# Designing a minibinder against a bacterial peroxiredoxin

A protein surface made largely of loops poses an awkward chemical problem. Exposed backbone groups, charged side chains and greasy patches lie close together, and a binder has to make up for the water it displaces from every polar group it covers. The target here, a bacterial thioredoxin-dependent peroxiredoxin, presents such a surface to a three-helix minibinder of 66 residues.

Target sequence: MNRRQFIRRLAAFGALLLAPRPTKALGGPLPSIDQRAPDFSLPGTVRGQQDQDIWSLDQFRGRWIVLYFYPRDFTSGCTIEAHGFQQLNDQFEQSGASIVGISADGVDDHASFCSSEELDFLLLSDMDGRVSKAYGSWMAPYSLRHTFLIDPTGTIRQTWTGVRPTGHAKDVLETLKTLKDNALA

Starting binder: MTKKERKAERKKKAKKLYKKVMKKRGIEDPEEGLAALDSYFDQISDDNYDDMYFLDMYEAMQMDLQ

Computed backbone of the complex, before any changes:
């Protein structure tokens, strides 16, 4: 390689290194599959419950968790997604999994949403978005629509980003069953 | 209207609504969220997910502004 070719390759390499980078990944960095799920300790709502209880990730040890983030109670996509999960809730429970929804809505809004849409699973209130941000699922003032399948040890085994609400719960349930079958093999 | 022109128009609308929501909520620094919206629209292709998050966020912002 002569000096002129070397200089041109350095200039091209330097231009690539100086190429514009995205200013920010949407929602922040995602936790990796096989990583321990980021902890949470959040107020939440279960239908028929009046008290604000705090739920933490550790309370679900020994069970799978379908942790799904969504932008806002009562919107069309969030309602479709919640109904999809509710329709399959018994099958998730029979498979040893709990459905847990998270948004930045307050617990009173969650209580209204659960009552109005007849949802029987837990909705967590992440009003400052700190947990959503740790999961790479935050763009203030809303959570993004990502779903994490967390195993009984608290480890992430599957992720879905930019979820389309229709059919999503079925996709998650099928993945859960596959992962459980593989663990038994 | 082309897919590219439709995407640009949606981006413009989303940024306008986002500023109004942040102002209504008293959040002083919208610049981080505006940059995230730019990044979102840069990342999506016209063939994938170009409506999904926008529809959710647009509806959420409209509900918050009512």
């Amino acid at each position: 390689m002569n000096r002129r070719q070397f200089i041109r390759r350095l200039a091209a390499f330097g231009a690539l290194l100086l190429a514009p980078r995205p200013t920010k990944a949407l929602g922040g960095p995602l936790p990796s599959i096989d990583q321990r799920a980021p902890d949470f300790s959040l107020p939440g709502t279960v239908r028929g419950q009046q008290d604000q209880d705090i739920w933490s990730l550790d309370q679900f040890r020994g069970r799978w968790i379908v942790l799904y983030f969504y932008p806002r109670d009562f919107t069309s996509g969030c309602t479709i997604e919640a109904h999809g999960f509710q329709q399959l809730n018994d099958q998730f429970e029979q498979s040893g999994a709990s459905i847990v929804g998270i948004s930045a809505d307050g617990v009173d809004d969650h209580a209204s949403f659960c009552s109005s849409e007849e949802l029987d699973f837990l909705l967590l209130s992440d009003m400052d978005g700190r947990v959503s941000k740790a999961y790479g699922s935050w763009m203030a003032p809303y959570s993004l629509r990502h779903t994490f399948l967390i195993d009984p040890t608290g480890t992430i085994r599957q992720t879905w980003t930019g979820v389309r609400p229709t059919g999503h719960a079925k996709d998650v349930l099928e993945t859960l069953k596959t992962l459980k079958d593989n663990a038994l093999a | 209207m082309t897919k590219k022109e439709r995407k640009a128009e949606r981006k413009k609308k989303a940024k306008k609504l986002y500023k109004k929501v942040m102002k209504k909520r008293g959040i002083e620094d919208p610049e981080e969220g505006l940059a995230a919206l730019d990044s979102y629209f840069d990342q999506i292709s016209d063939d994938n997910y170009d409506d999904m998050y926008f529809l959710d966020m647009y509806e959420a912002m409209q509900m918050d502004l009512q």

Every structure and binding outcome below is a computed prediction, and none comes from an experiment. Each step makes changes to the best design so far, the incumbent, and is judged against it. All changes are in the binder.

Step 1. M52I, D56Q and D64K, all in helix 3, are predicted to diminish binding sharply. In the starting binder, Met52 rests against target Arg164, while Asp56 and Asp64 form salt bridges with target Arg145 and Arg72, respectively. The variant cannot be placed reliably on the target. Neutralizing one acid and reversing the charge of the other is a plausible cause, though the three effects cannot be separated.

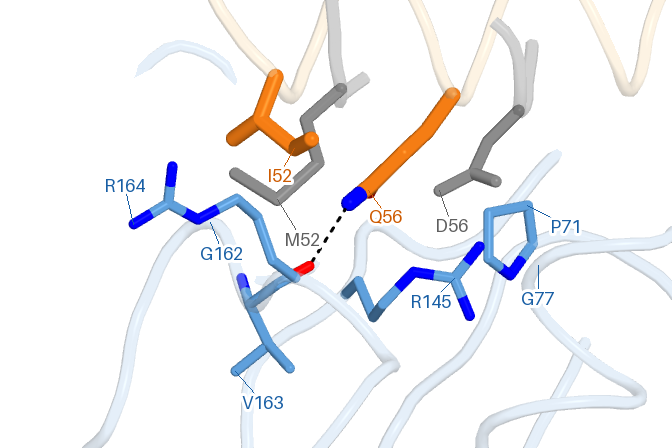
D56Q and M52I near target Arg145 and Arg164, with old side chains in gray, new ones in orange and target residues in blue. In every panel, a dashed line is a polar contact in that particular model; the text follows the consensus of the predictions, so the two can differ.

Step 2. Combining E32Q, M52W and D64Y is predicted to diminish binding. The binder's Trp52 trades target Arg164 for Ser76, Gly77, Ile80 and Pro165. Binder Tyr64 only grazes target Arg72 and Tyr142, giving up the aspartate's salt bridge and hydrogen bond, and position 32 in helix 2 loses a faint contact with target Lys133. Helix 1 loses packing too. The tryptophan's new contacts apparently cannot cover these costs.

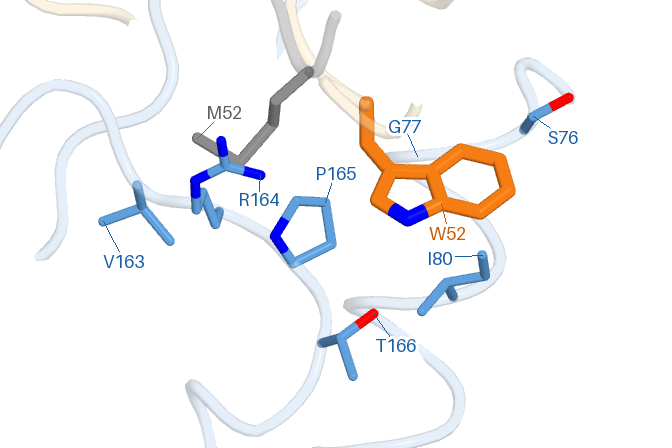
M52W beside target Ser76, Gly77, Ile80, Arg164 and Pro165.

Step 3. With Y40W in helix 2 and M61V in helix 3, predicted binding diminishes. Either ring at binder position 40 lies against target Leu26. The binder's Met61 packs against target Tyr142 and hydrogen-bonds to it through the backbone, whereas valine hardly reaches it. Shortening this side chain may be part of the trouble, even though the binder's Val21 gains contact with the same tyrosine.

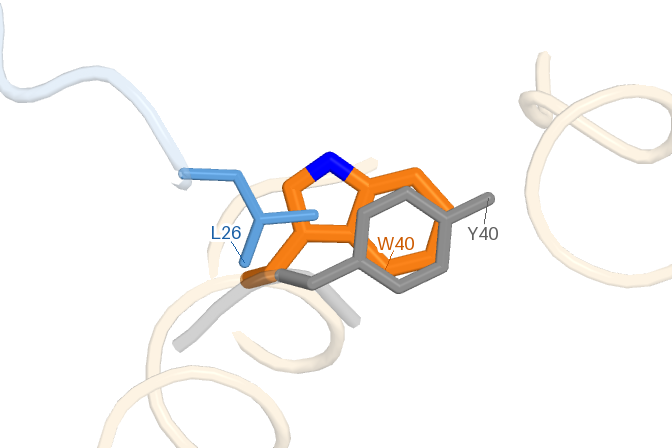
Y40W next to target Leu26.

Step 4. R25I and A35H leave predicted binding essentially unchanged. In helix 1, Ile25 sits against target Pro141 as the arginine does, suggesting that this contact needs no charge. In helix 2, His35 brushes target Lys24, where alanine has no lasting partner. Helix 3 gains some contacts and loses others, and the starting design remains the incumbent.

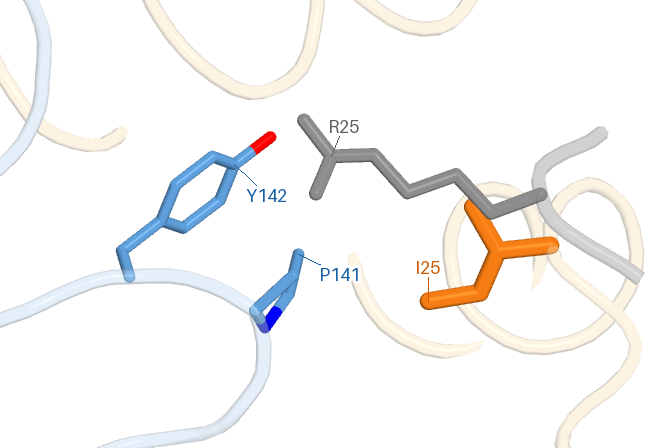
R25I with target Pro141 and Tyr142.

Step 5. M52E and M63R, both in helix 3, are predicted to boost binding greatly. Where methionine simply leans on target Arg164, the binder's Glu52 adds a salt bridge to it, contacts target Pro165 and hydrogen-bonds to the backbone and side chain of target Thr166. A carboxylate suits this cluster of hydrogen-bond donors. Binder Arg63 exchanges methionine's packing for hydrogen bonds to the backbone of target Asp73 and Phe74, despite the nearby positive charge of target Arg72. The binder also shifts, bringing its Asp50 against target Arg164. Both changes carry forward.

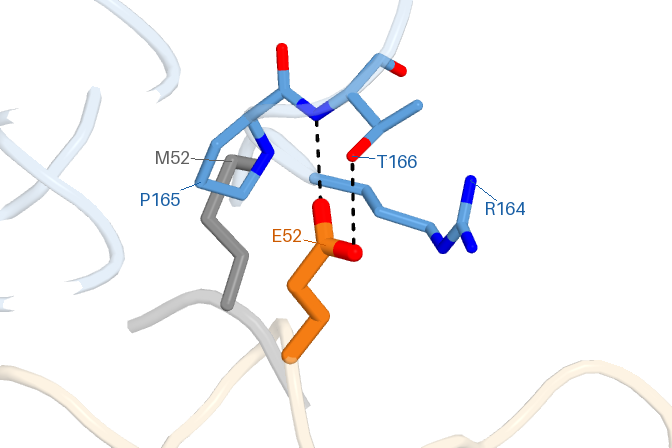
M52E with target Arg164, Pro165 and Thr166, the old binder superimposed on the new pose.

Step 6. S39A with the reversal E52M is predicted to diminish binding steeply. Binder position 39, in helix 2, makes only glancing contact with target Leu26 either way. The restored methionine touches target Gly77 and Pro165 but cannot reproduce the glutamate's bonds to target Arg164 and Thr166, which makes the reversal the likelier cause.

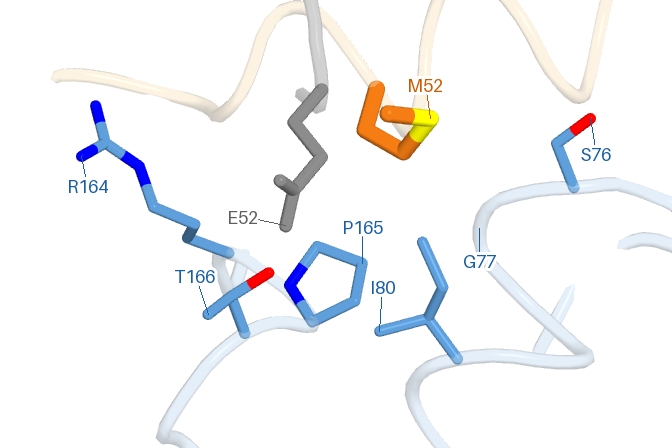
E52M among target Gly77, Arg164, Pro165 and Thr166.

Step 7. Together, S39K, A60I and R63K diminish predicted binding. The binder's Lys39 finds no stable partner, and its Lys63 lacks the arginine's hydrogen bonds to the target backbone. Binder Ile60 reaches further than alanine, adding target Pro71 and Thr75, but one helical turn away Asp56 loses contact with target Pro71 and Cys78. The extra bulk may disturb its neighbor's fit.

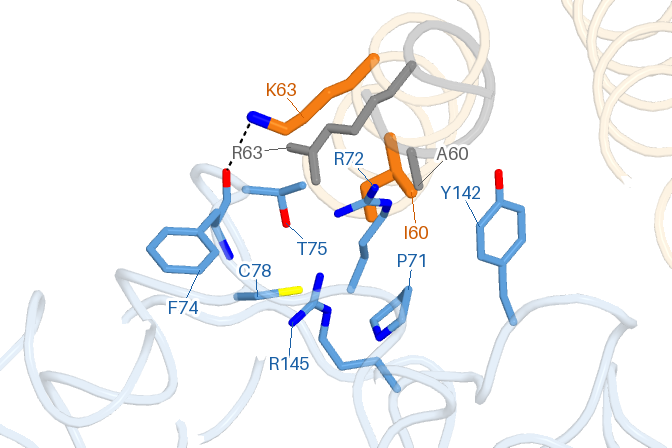
A60I and R63K near target Pro71, Arg72, Phe74 and Thr75.

Step 8. K13E and L37F are predicted to boost binding, and both enter the incumbent. Position 13 in helix 1 has no lasting target contact with either charge. In helix 2, Phe37 takes over leucine's contact with target Met139, and aromatic rings often pair well with methionine sulfur. The binder's Val21 and Ile27 also settle onto the target loop from Ala140 to Tyr142. Better seating of that loop is a reasonable explanation, although neither change is tested alone.

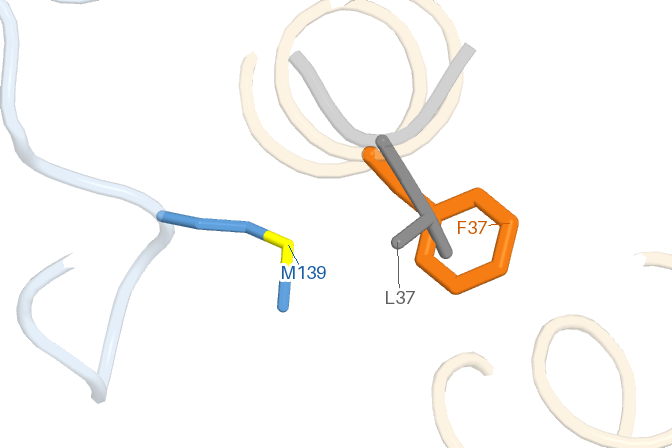
L37F beside target Met139.

Step 9. Predicted binding diminishes with D56V and A60E. The binder's Asp56 nestles against target Thr75, Gly77 and Cys78 and pairs with target Arg145, while valine offers only packing against target Gly77 and Pro165. Binder Glu60 picks up the Arg145 salt bridge and hydrogen-bonds to target Thr75. Supplying the acid from the next turn of the helix thus seems an inadequate substitute for the original arrangement.

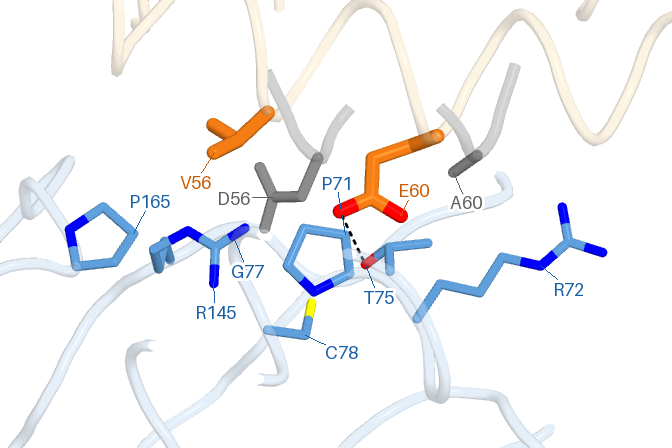
D56V and A60E with target Thr75, Gly77, Cys78 and Arg145.

Step 10. Q43A, A60I and M61F make no appreciable difference to predicted binding. The larger side chains add packing, binder Ile60 with target Pro71 and Thr75, and binder Phe61 with target Met139. However, position 43 in helix 2 swaps a hydrogen bond to target Thr161 for contact with target Leu26, and the binder's Glu52 loses its hydrogen bonds to target Thr166. Gains and losses may cancel, and the incumbent stays.

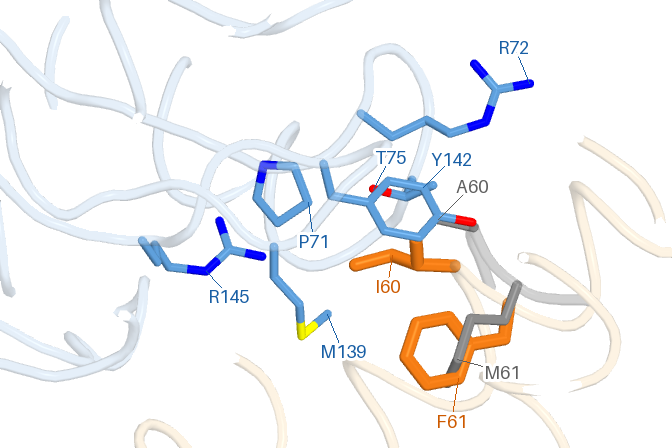
A60I and M61F near target Pro71, Thr75, Met139 and Tyr142.

Step 11. The pair R25Y and D56L is predicted to diminish binding severely. No dependable structure of the complex emerges, so the new contacts are unknown. Binder position 25, beside target Pro141, tolerates isoleucine in step 4, which points suspicion toward position 56: leucine resembles aspartate in shape but cannot form its salt bridge with target Arg145. A cost from the tyrosine remains possible.

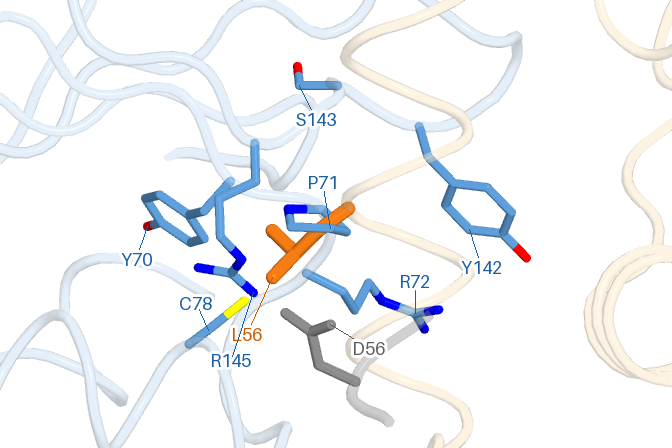
D56L near target Cys78 and Arg145, the variant superimposed on the earlier design's pose.

Step 12. E31Q, D50Q and D64I are predicted to diminish binding by a wide margin. Position 31 in helix 2 has no regular target partner before or after. The binder's Asp50, in the loop preceding helix 3, pairs with target Arg164, and glutamine lets go of it. Binder Ile64 still touches target Tyr142 but forfeits the hydrogen bond to it and the salt bridge with target Arg72. The lost charge pairs probably explain much of the drop.

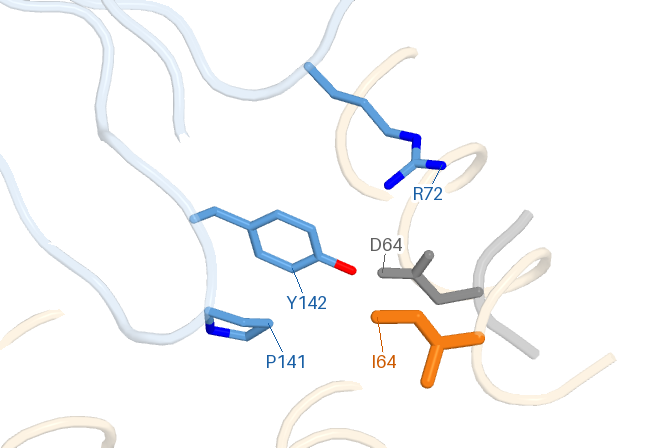
D64I with target Arg72, Pro141 and Tyr142.

Step 13. Making Y40E and Q43T in helix 2 diminishes predicted binding. The incumbent's Tyr40 spreads across target Leu144, His146 and Gly162, of which glutamate keeps only the leucine. The binder's shorter Thr43 loses glutamine's hydrogen bond to target Thr161. The added acid finds no salt bridge here, and this patch appears better served by a ring.

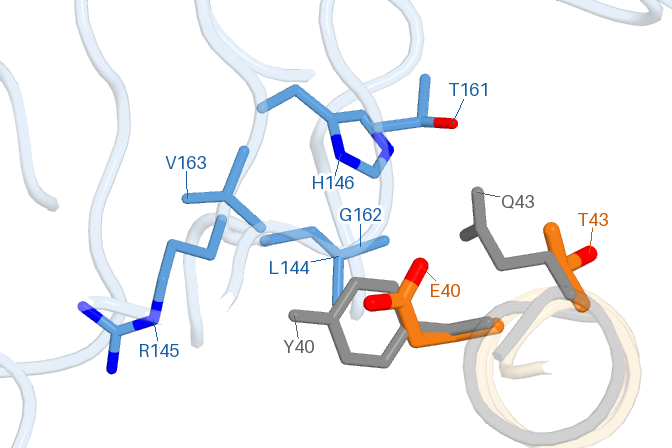
Y40E and Q43T near target Leu144, His146, Thr161 and Gly162.

Step 14. A14L, M22L and R63K are predicted to boost binding, and all three are kept. In helix 1, position 14 still has no steady contact with the target, and position 22 still just skims target Ala140. Binder Lys63 stays against target Arg72 without the arginine's close approach of like charges, though it drops a hydrogen bond to the backbone of target Asp73. The backbone of binder Ala60 gains a hydrogen bond to target Arg72. Reduced repulsion or a steadier helix 1 could contribute, but R63K also appears in the unfavorable step 7, and the contacts do not settle the cause.

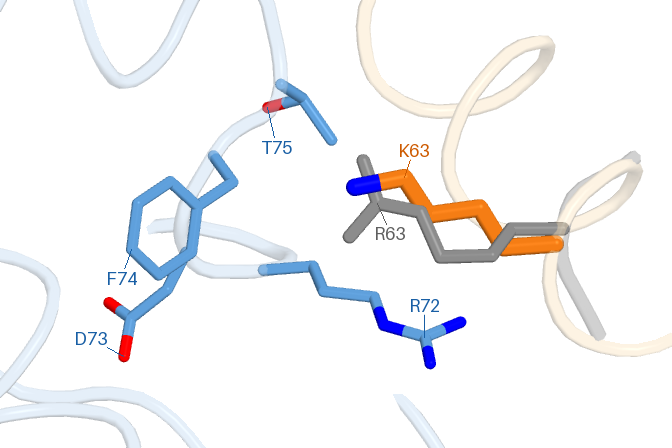
R63K beside target Arg72, Asp73, Phe74 and Thr75.

Step 15. Y53T, E59Y and M61Y, all in helix 3, greatly diminish predicted binding. The binder's Tyr53 lies along target Gly162, Val163 and Arg164, and its Glu59 hydrogen-bonds to the side chain and backbone of target Ser76. Neither replacement keeps a lasting contact, although binder Tyr61 still meets target Tyr142. The helix seems to lose two separate footholds at once.

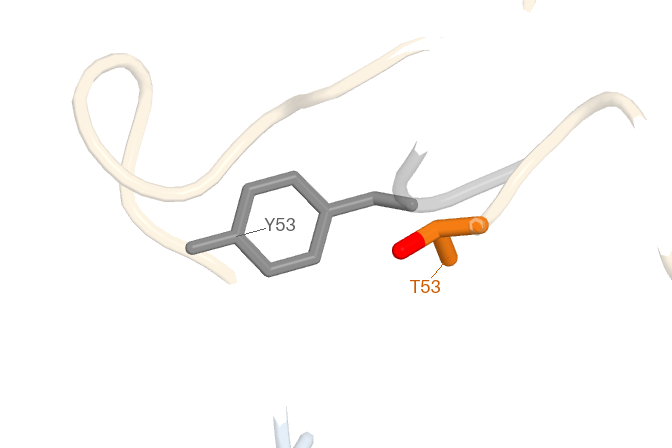
Y53T, with the old binder superimposed on the new pose and no target residue near enough to draw.

Step 16. Q43I and Y53E are predicted to diminish binding drastically. In the incumbent, Gln43 now rests on target Leu26, and Tyr53 covers the target stretch from Gly162 to Arg164. The variant's placement is too uncertain to read contacts from. Taken with step 15, this suggests that the ring at position 53 matters, though both steps carry other changes.

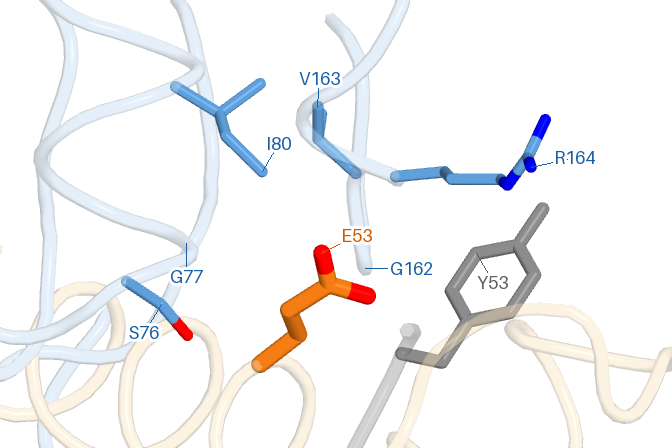
Y53E near target Gly162, Val163 and Arg164, the variant superimposed on the earlier design's pose.

Step 17. With F37V and E52L, binding is predicted to diminish. The binder's small Val37 scarcely reaches target Met139, where phenylalanine makes full contact. Binder Leu52 keeps target Pro165 but loses the salt bridge to target Arg164 and the hydrogen bonds to target Thr166. Either loss could contribute, in keeping with steps 5, 6 and 8.

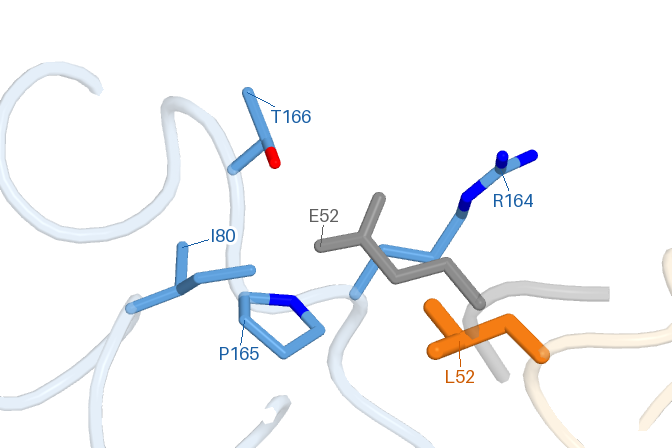
E52L with target Ile80, Arg164, Pro165 and Thr166.

The best design overall is the incumbent from step 14, which differs from the start by K13E, A14L, M22L, L37F, M52E and M63K. It is predicted to bind far better than the starting design, and its interface is modelled with confidence.

Final binder: MTKKERKAERKKELKKLYKKVLKKRGIEDPEEGLAAFDSYFDQISDDNYDDEYFLDMYEAMQKDLQ

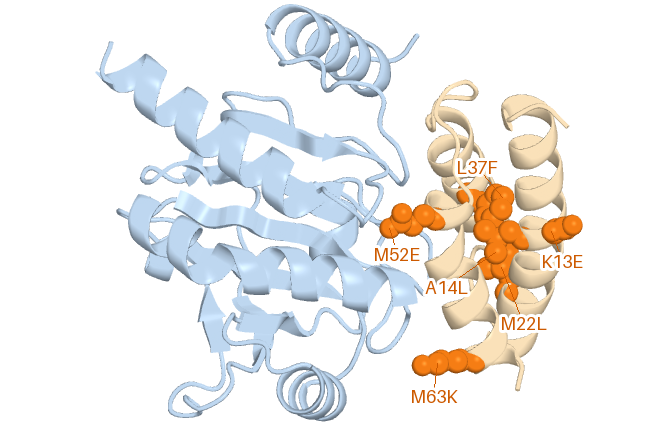
The final complex, with the target in pale blue, the binder in pale orange and side chains that differ from the start as orange spheres.

The predictions favor a binder that meets this target's arginines with well-placed acids. Binder Asp50 and Glu52 pair with target Arg164, binder Asp56 with target Arg145, and binder Asp64 with target Arg72. Acids also engage the target's loop backbone and hydroxyl groups, as binder Glu52 does at target Thr166 and binder Glu59 at target Ser76.

Around these, the predictions favor broad aromatic or hydrophobic side chains: binder Phe37 on target Met139, binder Tyr40 across target Leu144 and His146, and binder Tyr53 along target Gly162 to Arg164. The binder's Tyr18, Val21, Met57 and Met61 gather around target Tyr142. Alanine suffices at binder position 60, where variants with larger residues gain contacts without a predicted benefit.

Because the changes come in groups, rules for single positions remain inferences. Still, the predictions argue against replacing the interface acids with neutral or positive residues, shrinking the side chains at binder positions 37 and 61, and trading the rings at binder positions 40 and 53 for small or acidic groups.